Client: The target is a YbaB/EbfC family nucleoid-associated protein from a Saprospiraceae bacterium. Its site is largely helical and hydrophobic, drawing on both ends of the chain.

The target sequence is MIDQLFGNLEEQQKQMKENLRKIPVTVQSADGAISIEMNAAREIRNVSISESALEENGVEYVEDILVTLLNEAMDKVQIEESNAMQTQMQQLLPGGLGGLSSLFK

The starting minibinder, 72 residues long, is SREEEIELEKSAIRRAIREADENGDDAAVYAAFLYGVFVLGMPPRELYKLFPPDEAERLVRHLERFLERENQ

Computed backbone of the complex, before any changes:
Amino acid sequence: MIDQLFGNLEEQQKQMKENLRKIPVTVQSADGAISIEMNAAREIRNVSISESALEENGVEYVEDILVTLLNEAMDKVQIEESNAMQTQMQQLLPGGLGGLSSLFK
Amino acid sequence: SREEEIELEKSAIRRAIREADENGDDAAVYAAFLYGVFVLGMPPRELYKLFPPDEAERLVRHLERFLERENQ
Repeated sequence: MIDQLFGNLEEQQKQMKENLRKIPVTVQSADGAISIEMNAAREIRNVSISESALEENGVEYVEDILVTLLNEAMDKVQIEESNAMQTQMQQLLPGGLGGLSSLFK
Repeated sequence: SREEEIELEKSAIRRAIREADENGDDAAVYAAFLYGVFVLGMPPRELYKLFPPDEAERLVRHLERFLERENQ
């Protein structure tokens, strides 16, 4: 039945997202004064900026570091997403994502 | 833009599924459908709705045949 087939796939999509939520992605400046905590489901949980970072360096410095940390965090998220996709496709498709390449010769 | 990228992804996956359907290739339909669902993040019902009723019915038959062969 179509509803059962799609319901099973929807449940597997939800499970993959829940598994990604369990994977922490934390990035921080070299001295730890500025940090971002999130998960691989792209949910940001905390941004921390020390008073000393602001007092010693000012807003522009903090902003520049945050841009860098955000980009680093998103790179790590993409790696974890790719791993989750590969795992899911390996379980459901003979040859995993590699099977896709043989189908599009 | 983000909207344009989404429409390009929908068009590409629709073409991949139609080509696999034309070839009678259950495995290719299944692989392309799973790619849309798990790699592109499309809800299965939204991906299904990209097709007219007759094509959507064939799509489901491809998926069911393949899953029956692979599960047991």

Consultant: Every structure and outcome here is computed, and nothing is measured.

Client: Is a binder with alanine in place of Val39 worse than the start?

Consultant: No, they're predicted to be comparable, so valine stays. On binder helix 2, valine grazes target Met85 and Leu97. Alanine settles against Met85, without apparent benefit.

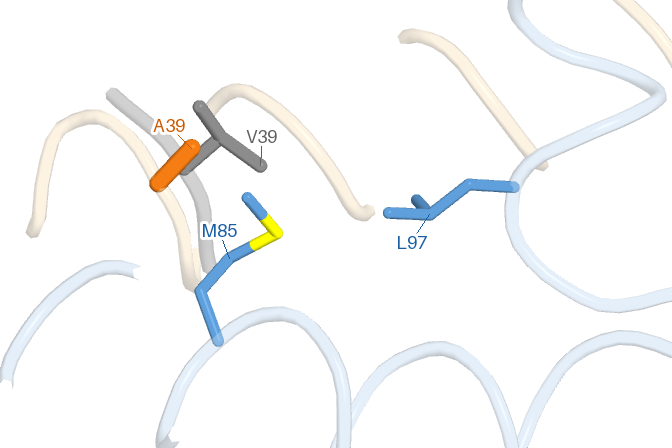
Alanine (orange) in place of binder Val39 (gray), with target Met85 and Leu97 (blue). These views use one predicted model apiece and draw its polar contacts as dashes; only those that persist from model to model count as bonds in the text.

Client: Would serine in place of Pro44 change binding?

Consultant: Yes, it's predicted to weaken. Proline, on helix 3, rests against target Phe6, Leu9 and Glu10. Serine hydrogen-bonds to Phe6's backbone but loses Glu10, and binder Arg45 loses its salt bridge to target Asp3. Proline's rigid, nonpolar ring may suit this patch better.

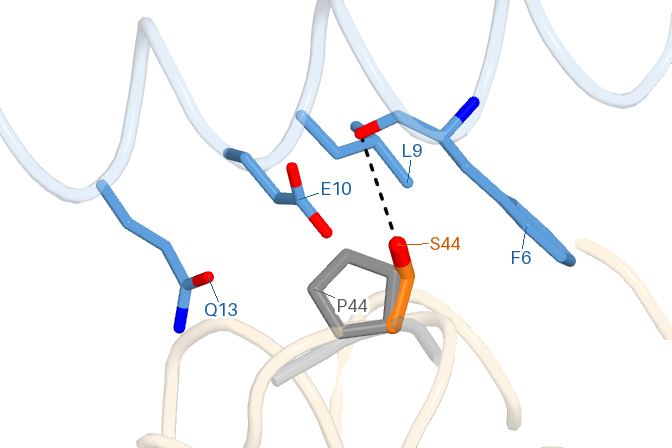
Serine in place of binder Pro44, with target Phe6, Leu9 and Glu10.

Client: With glycine in place of Val39, how well does it bind?

Consultant: Better, the predictions suggest, making this the best design so far. Glycine only brushes target Met85, but binder Tyr35 trades target Leu100 for Met85, and binder Ala12 reaches target Leu103. Removing the side chain may let neighbours settle in a way that shortening it to alanine doesn't.

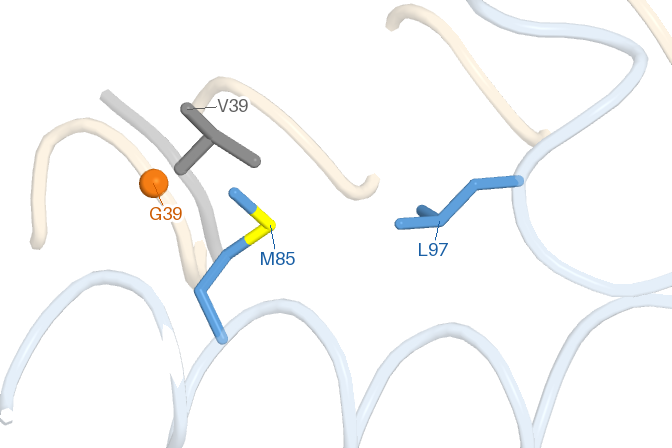
Glycine in place of binder Val39, with target Met85 and Leu97.

Client: Is the mutant with isoleucine in place of both Ala32 and Phe33, and leucine in place of Gly39, worse?

Consultant: Yes, far worse in prediction, with no reliable placement on the target. Previously, Ala32 meets target Leu103, and Phe33 meets target Phe6 and Leu9. Crowding along helix 2 is plausible, but no single edit can be blamed.

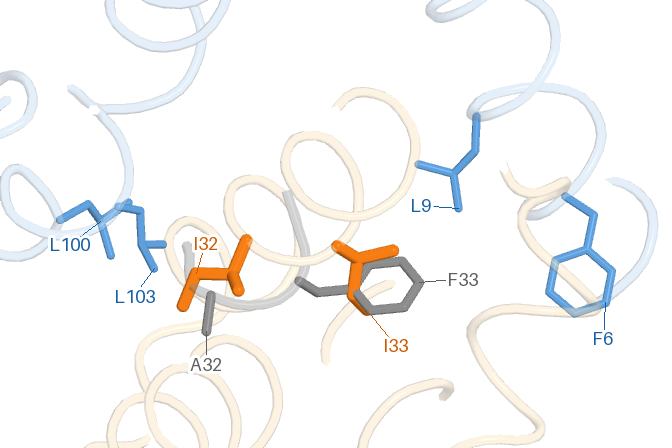
Isoleucine in place of binder Ala32 and Phe33, with target Phe6, Leu9, Leu100 and Leu103.

Client: Would proline in place of Tyr35 make a difference?

Consultant: Yes, weaker binding is expected. Tyrosine lies against target Met85 and Phe104, whereas proline reaches only Met89. Besides removing a broad aromatic surface, proline may strain helix 2, since its backbone cannot donate a hydrogen bond.

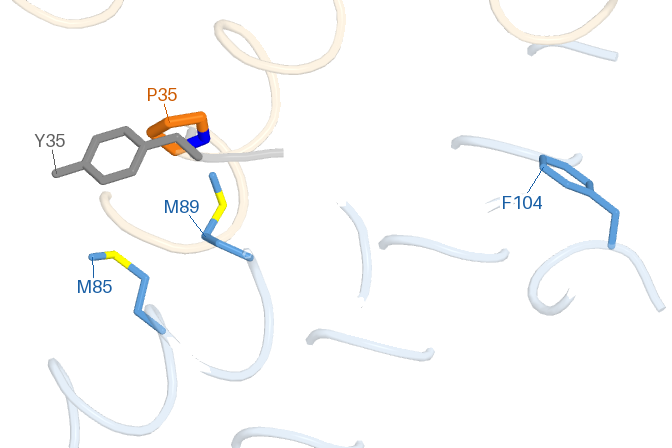
Proline in place of binder Tyr35, with target Met85, Met89 and Phe104.

Client: How does it fare with glycine in place of Phe38?

Consultant: It's predicted to bind far less well. This helix 2 ring spans target Leu9, Gln12, Gln13, Met16, Gln88 and Leu92, bridging both ends of the chain. Glycine merely grazes target Met85 and the binder shifts, probably because that space goes unfilled.

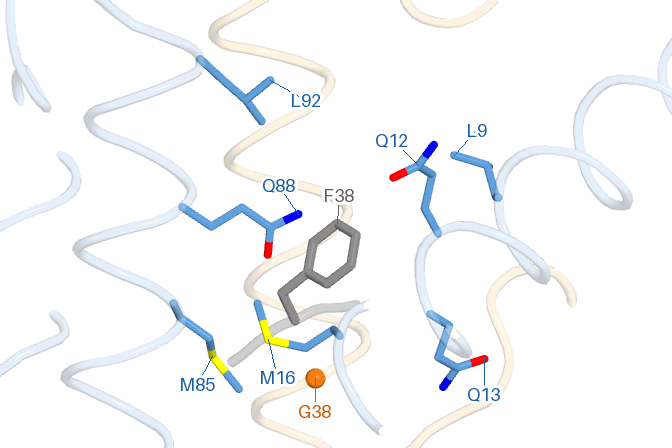
Glycine in place of binder Phe38, with target Leu9, Gln13, Met16, Met85 and Leu92.

Client: Is methionine in place of Val60 worse than the best design so far?

Consultant: No, computed binding is comparable, and the edit isn't kept. Either hydrophobic side chain reaches from helix 4 to target Ile2, apparently doing the same job.

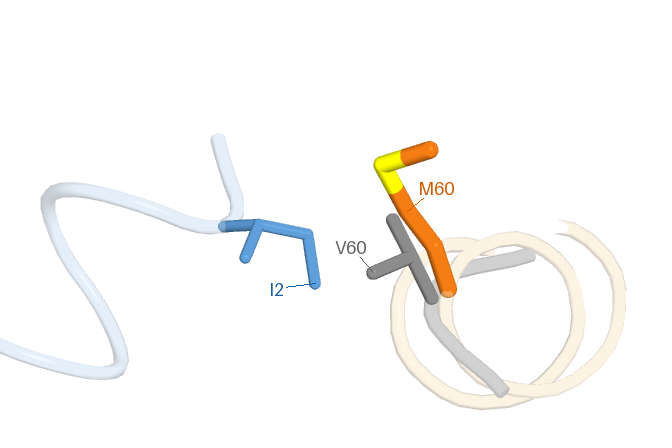
Methionine in place of binder Val60, with target Ile2.

Client: Would tryptophan in place of Phe33 alter binding?

Consultant: Yes, modelled binding is weaker. Phenylalanine on helix 2 touches target Phe6 and Leu9, while tryptophan keeps only Phe6. The larger ring seems to fit this patch less well.

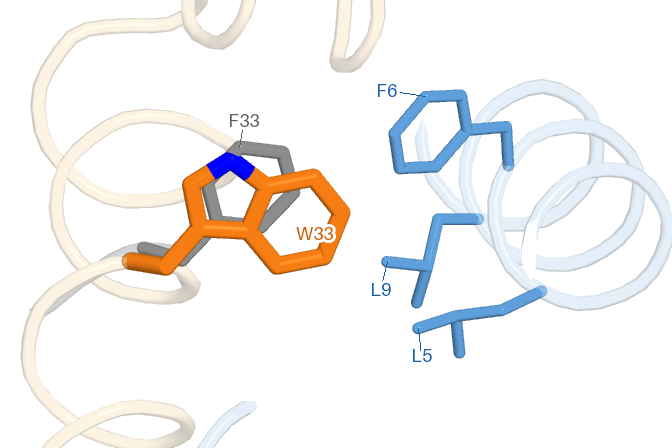
Tryptophan in place of binder Phe33, with target Leu5, Phe6 and Leu9.

Client: How well does it bind with isoleucine in place of Leu34?

Consultant: Less well, by prediction. Leucine, midway along helix 2, nestles among target Leu9, Met89, Leu92 and Leu93. Isoleucine loses Met89. It has the same mass but branches nearer the backbone, so shape probably matters here.

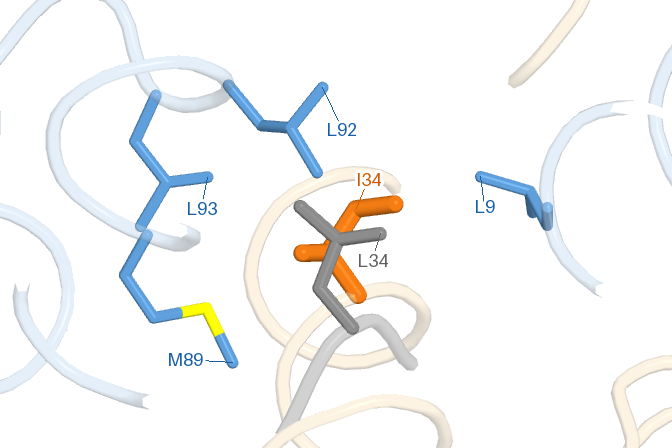
Isoleucine in place of binder Leu34, with target Leu9, Met89, Leu92 and Leu93.

Client: Is the mutant with tyrosine in place of Ala31 a poorer binder?

Consultant: Yes, it's predicted to be. This helix 2 position keeps target Leu93 and adds Pro94, but binder Ala12 and Ala32 both lose target Leu103. The bulky ring may gain its contact at their expense.

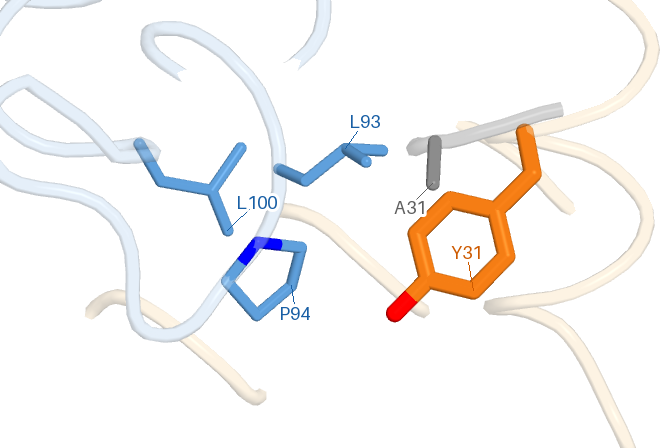
Tyrosine in place of binder Ala31, with target Leu93 and Pro94.

Client: Would isoleucine in place of Val37, methionine in place of Val60 and isoleucine in place of Leu63 together change anything?

Consultant: Yes, predicted binding is stronger, and all three carry forward. On helix 2, Ile37 adds target Leu9 while keeping its backbone hydrogen bond to target Gln13. On helix 4, Met60 touches target Phe6 as well as Ile2, while Ile63 loses Ile2 and only skims target Leu5. Fuller hydrophobic packing may explain the gain. Methionine alone makes little difference, and neither isoleucine is isolated, so the credit belongs to the set.

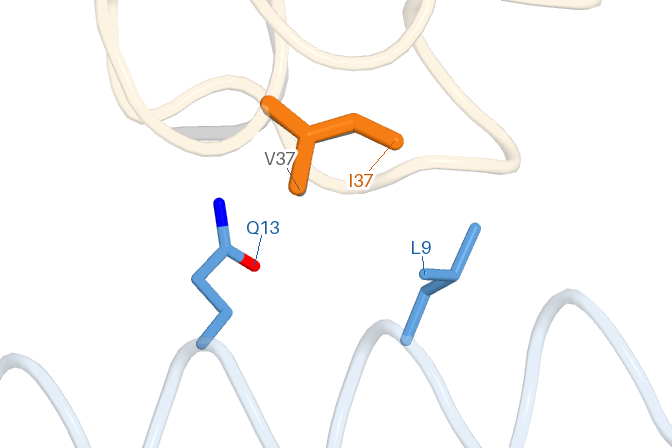
Isoleucine in place of binder Val37, with target Leu9 and Gln13.

Client: How well does it bind with tyrosine in place of Arg15, asparagine in place of Phe38 and arginine in place of Glu70?

Consultant: About as well as before, by prediction, so these aren't kept. Asn38 replaces the ring's broad contacts with target Met16, Met85 and a hydrogen bond to Gln88. On helix 1, Tyr15 meets target Gly99, where arginine only brushes Ser102. Binder position 70 stays marginal. The new contacts may offset losing the ring, though their effects can't be separated.

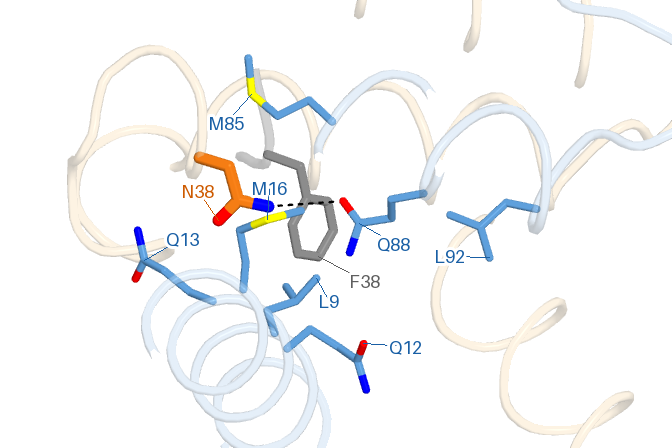
Asparagine in place of binder Phe38, with target Met16, Met85 and Gln88.

Client: Is it worse with asparagine in place of Ala32, leucine in place of Phe38 and glutamate in place of Pro44?

Consultant: Yes, predicted binding is far worse, and no dependable complex emerges. Ala32 scarcely touches target Leu100, but Phe38 and Pro44 are both well packed. Glutamate might also repel target Glu10, although the cause remains unresolved.

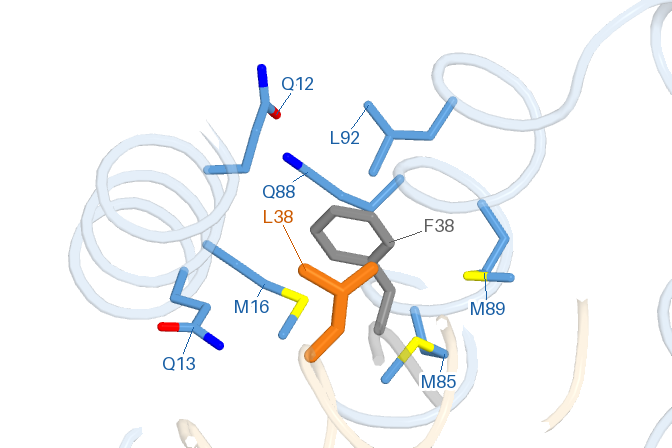
Leucine in place of binder Phe38, with target Gln13, Met16, Gln88 and Leu92.

Client: Would methionine in place of Leu34, phenylalanine in place of Tyr48 and leucine in place of Ile63 affect binding?

Consultant: Yes, it's expected to be far weaker, with no trustworthy arrangement of the pair. Beforehand, Leu34 sits in its hydrophobic cluster, Tyr48 on helix 3 meets target Ile2 and Phe6, and Ile63 skims target Leu5. These contacts don't explain why such conservative edits cost so much.

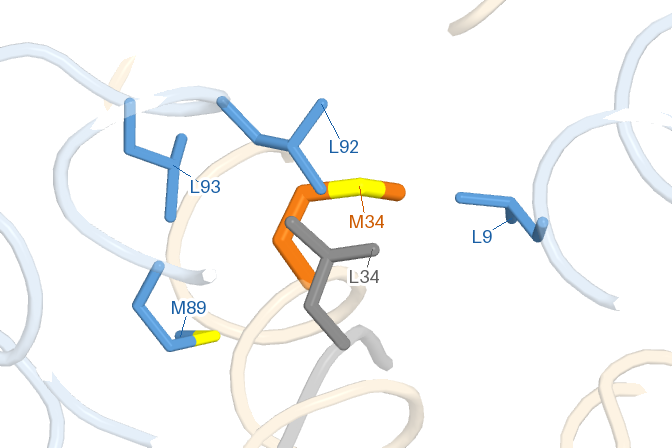
Methionine in place of binder Leu34, overlaid on the earlier design's pose, with target Leu9, Met89, Leu92 and Leu93.

Client: How does it do with methionine in place of Phe66?

Consultant: Predicted binding falls. The helix 4 ring leans on target Leu93, while methionine meets Pro94 instead. Binder Tyr35 also gains target Met89 but loses Leu100 and Leu103. A flexible chain may support this region less well than a ring.

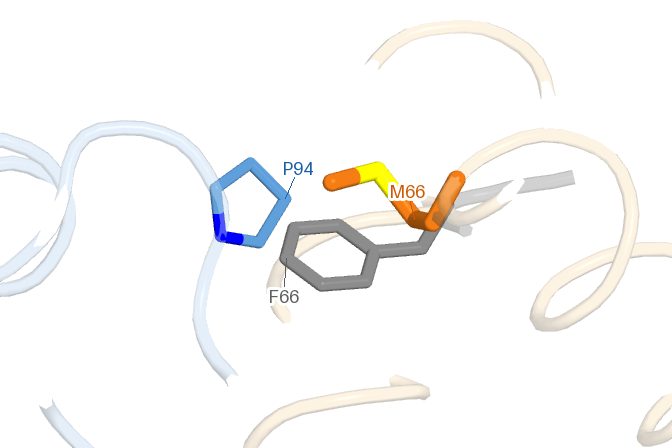
Methionine in place of binder Phe66, with the old binder overlaid on the new pose and target Pro94 shown.

Client: Is leucine in place of Ala28 worse than the best design so far?

Consultant: No, it's predicted to bind better, and it's kept. Alanine on helix 2 makes no lasting contact, whereas leucine reaches target Gly99 and Leu103. Binder Arg15 also gains a hydrogen bond to Leu103's backbone, and binder Ala12 meets target Phe104. The longer hydrophobic side chain seems to help secure the target's C-terminal end.

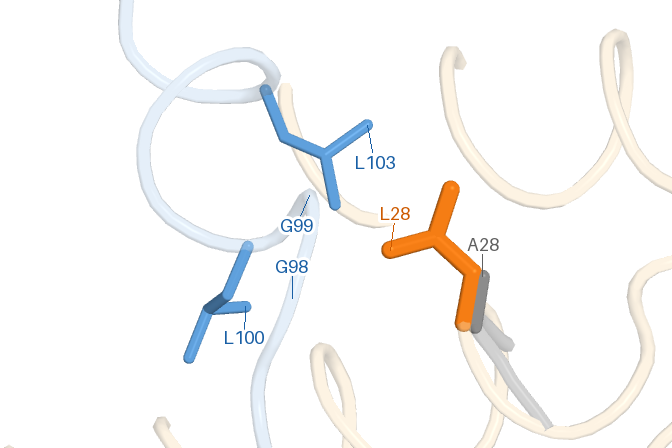
Leucine in place of binder Ala28, with target Gly99 and Leu103.

Client: Which design is best overall?

Consultant: That one, carrying Leu28, Ile37, Gly39, Met60 and Ile63. It's predicted to bind far better than the start, with a confidently modelled interface.

Its sequence is SREEEIELEKSAIRRAIREADENGDDALVYAAFLYGIFGLGMPPRELYKLFPPDEAERLMRHIERFLERENQ

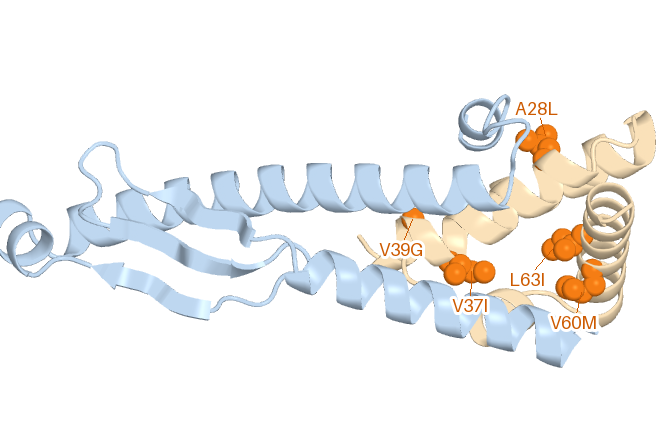
The final complex, with the target pale blue, the binder pale orange and side chains that differ from the start as orange spheres.

Client: So what does this target want from a binder?

Consultant: The predictions favor a closely fitted hydrophobic face on helix 2: aromatic rings at binder positions 33, 35 and 38, leucine at 34, and leucine at 28 reaching target Leu103. Asparagine at 38 is tolerated in one combination. Positions 31 and 39 do best small, as alanine and glycine, and Ile37, Met60 and Ile63 are favored as a set.

Around that face, binder Pro44 and Tyr48 cover target Phe6, binder Phe66 meets target Leu93, and binder Arg45 supplies positive charge for target Asp3 and Glu10. The predictions argue against stripping the side chain from binder position 38, putting proline at 35, enlarging 31 or 33, or replacing Pro44 or Phe66. Even at Leu34, a similar side chain shouldn't be assumed to fit.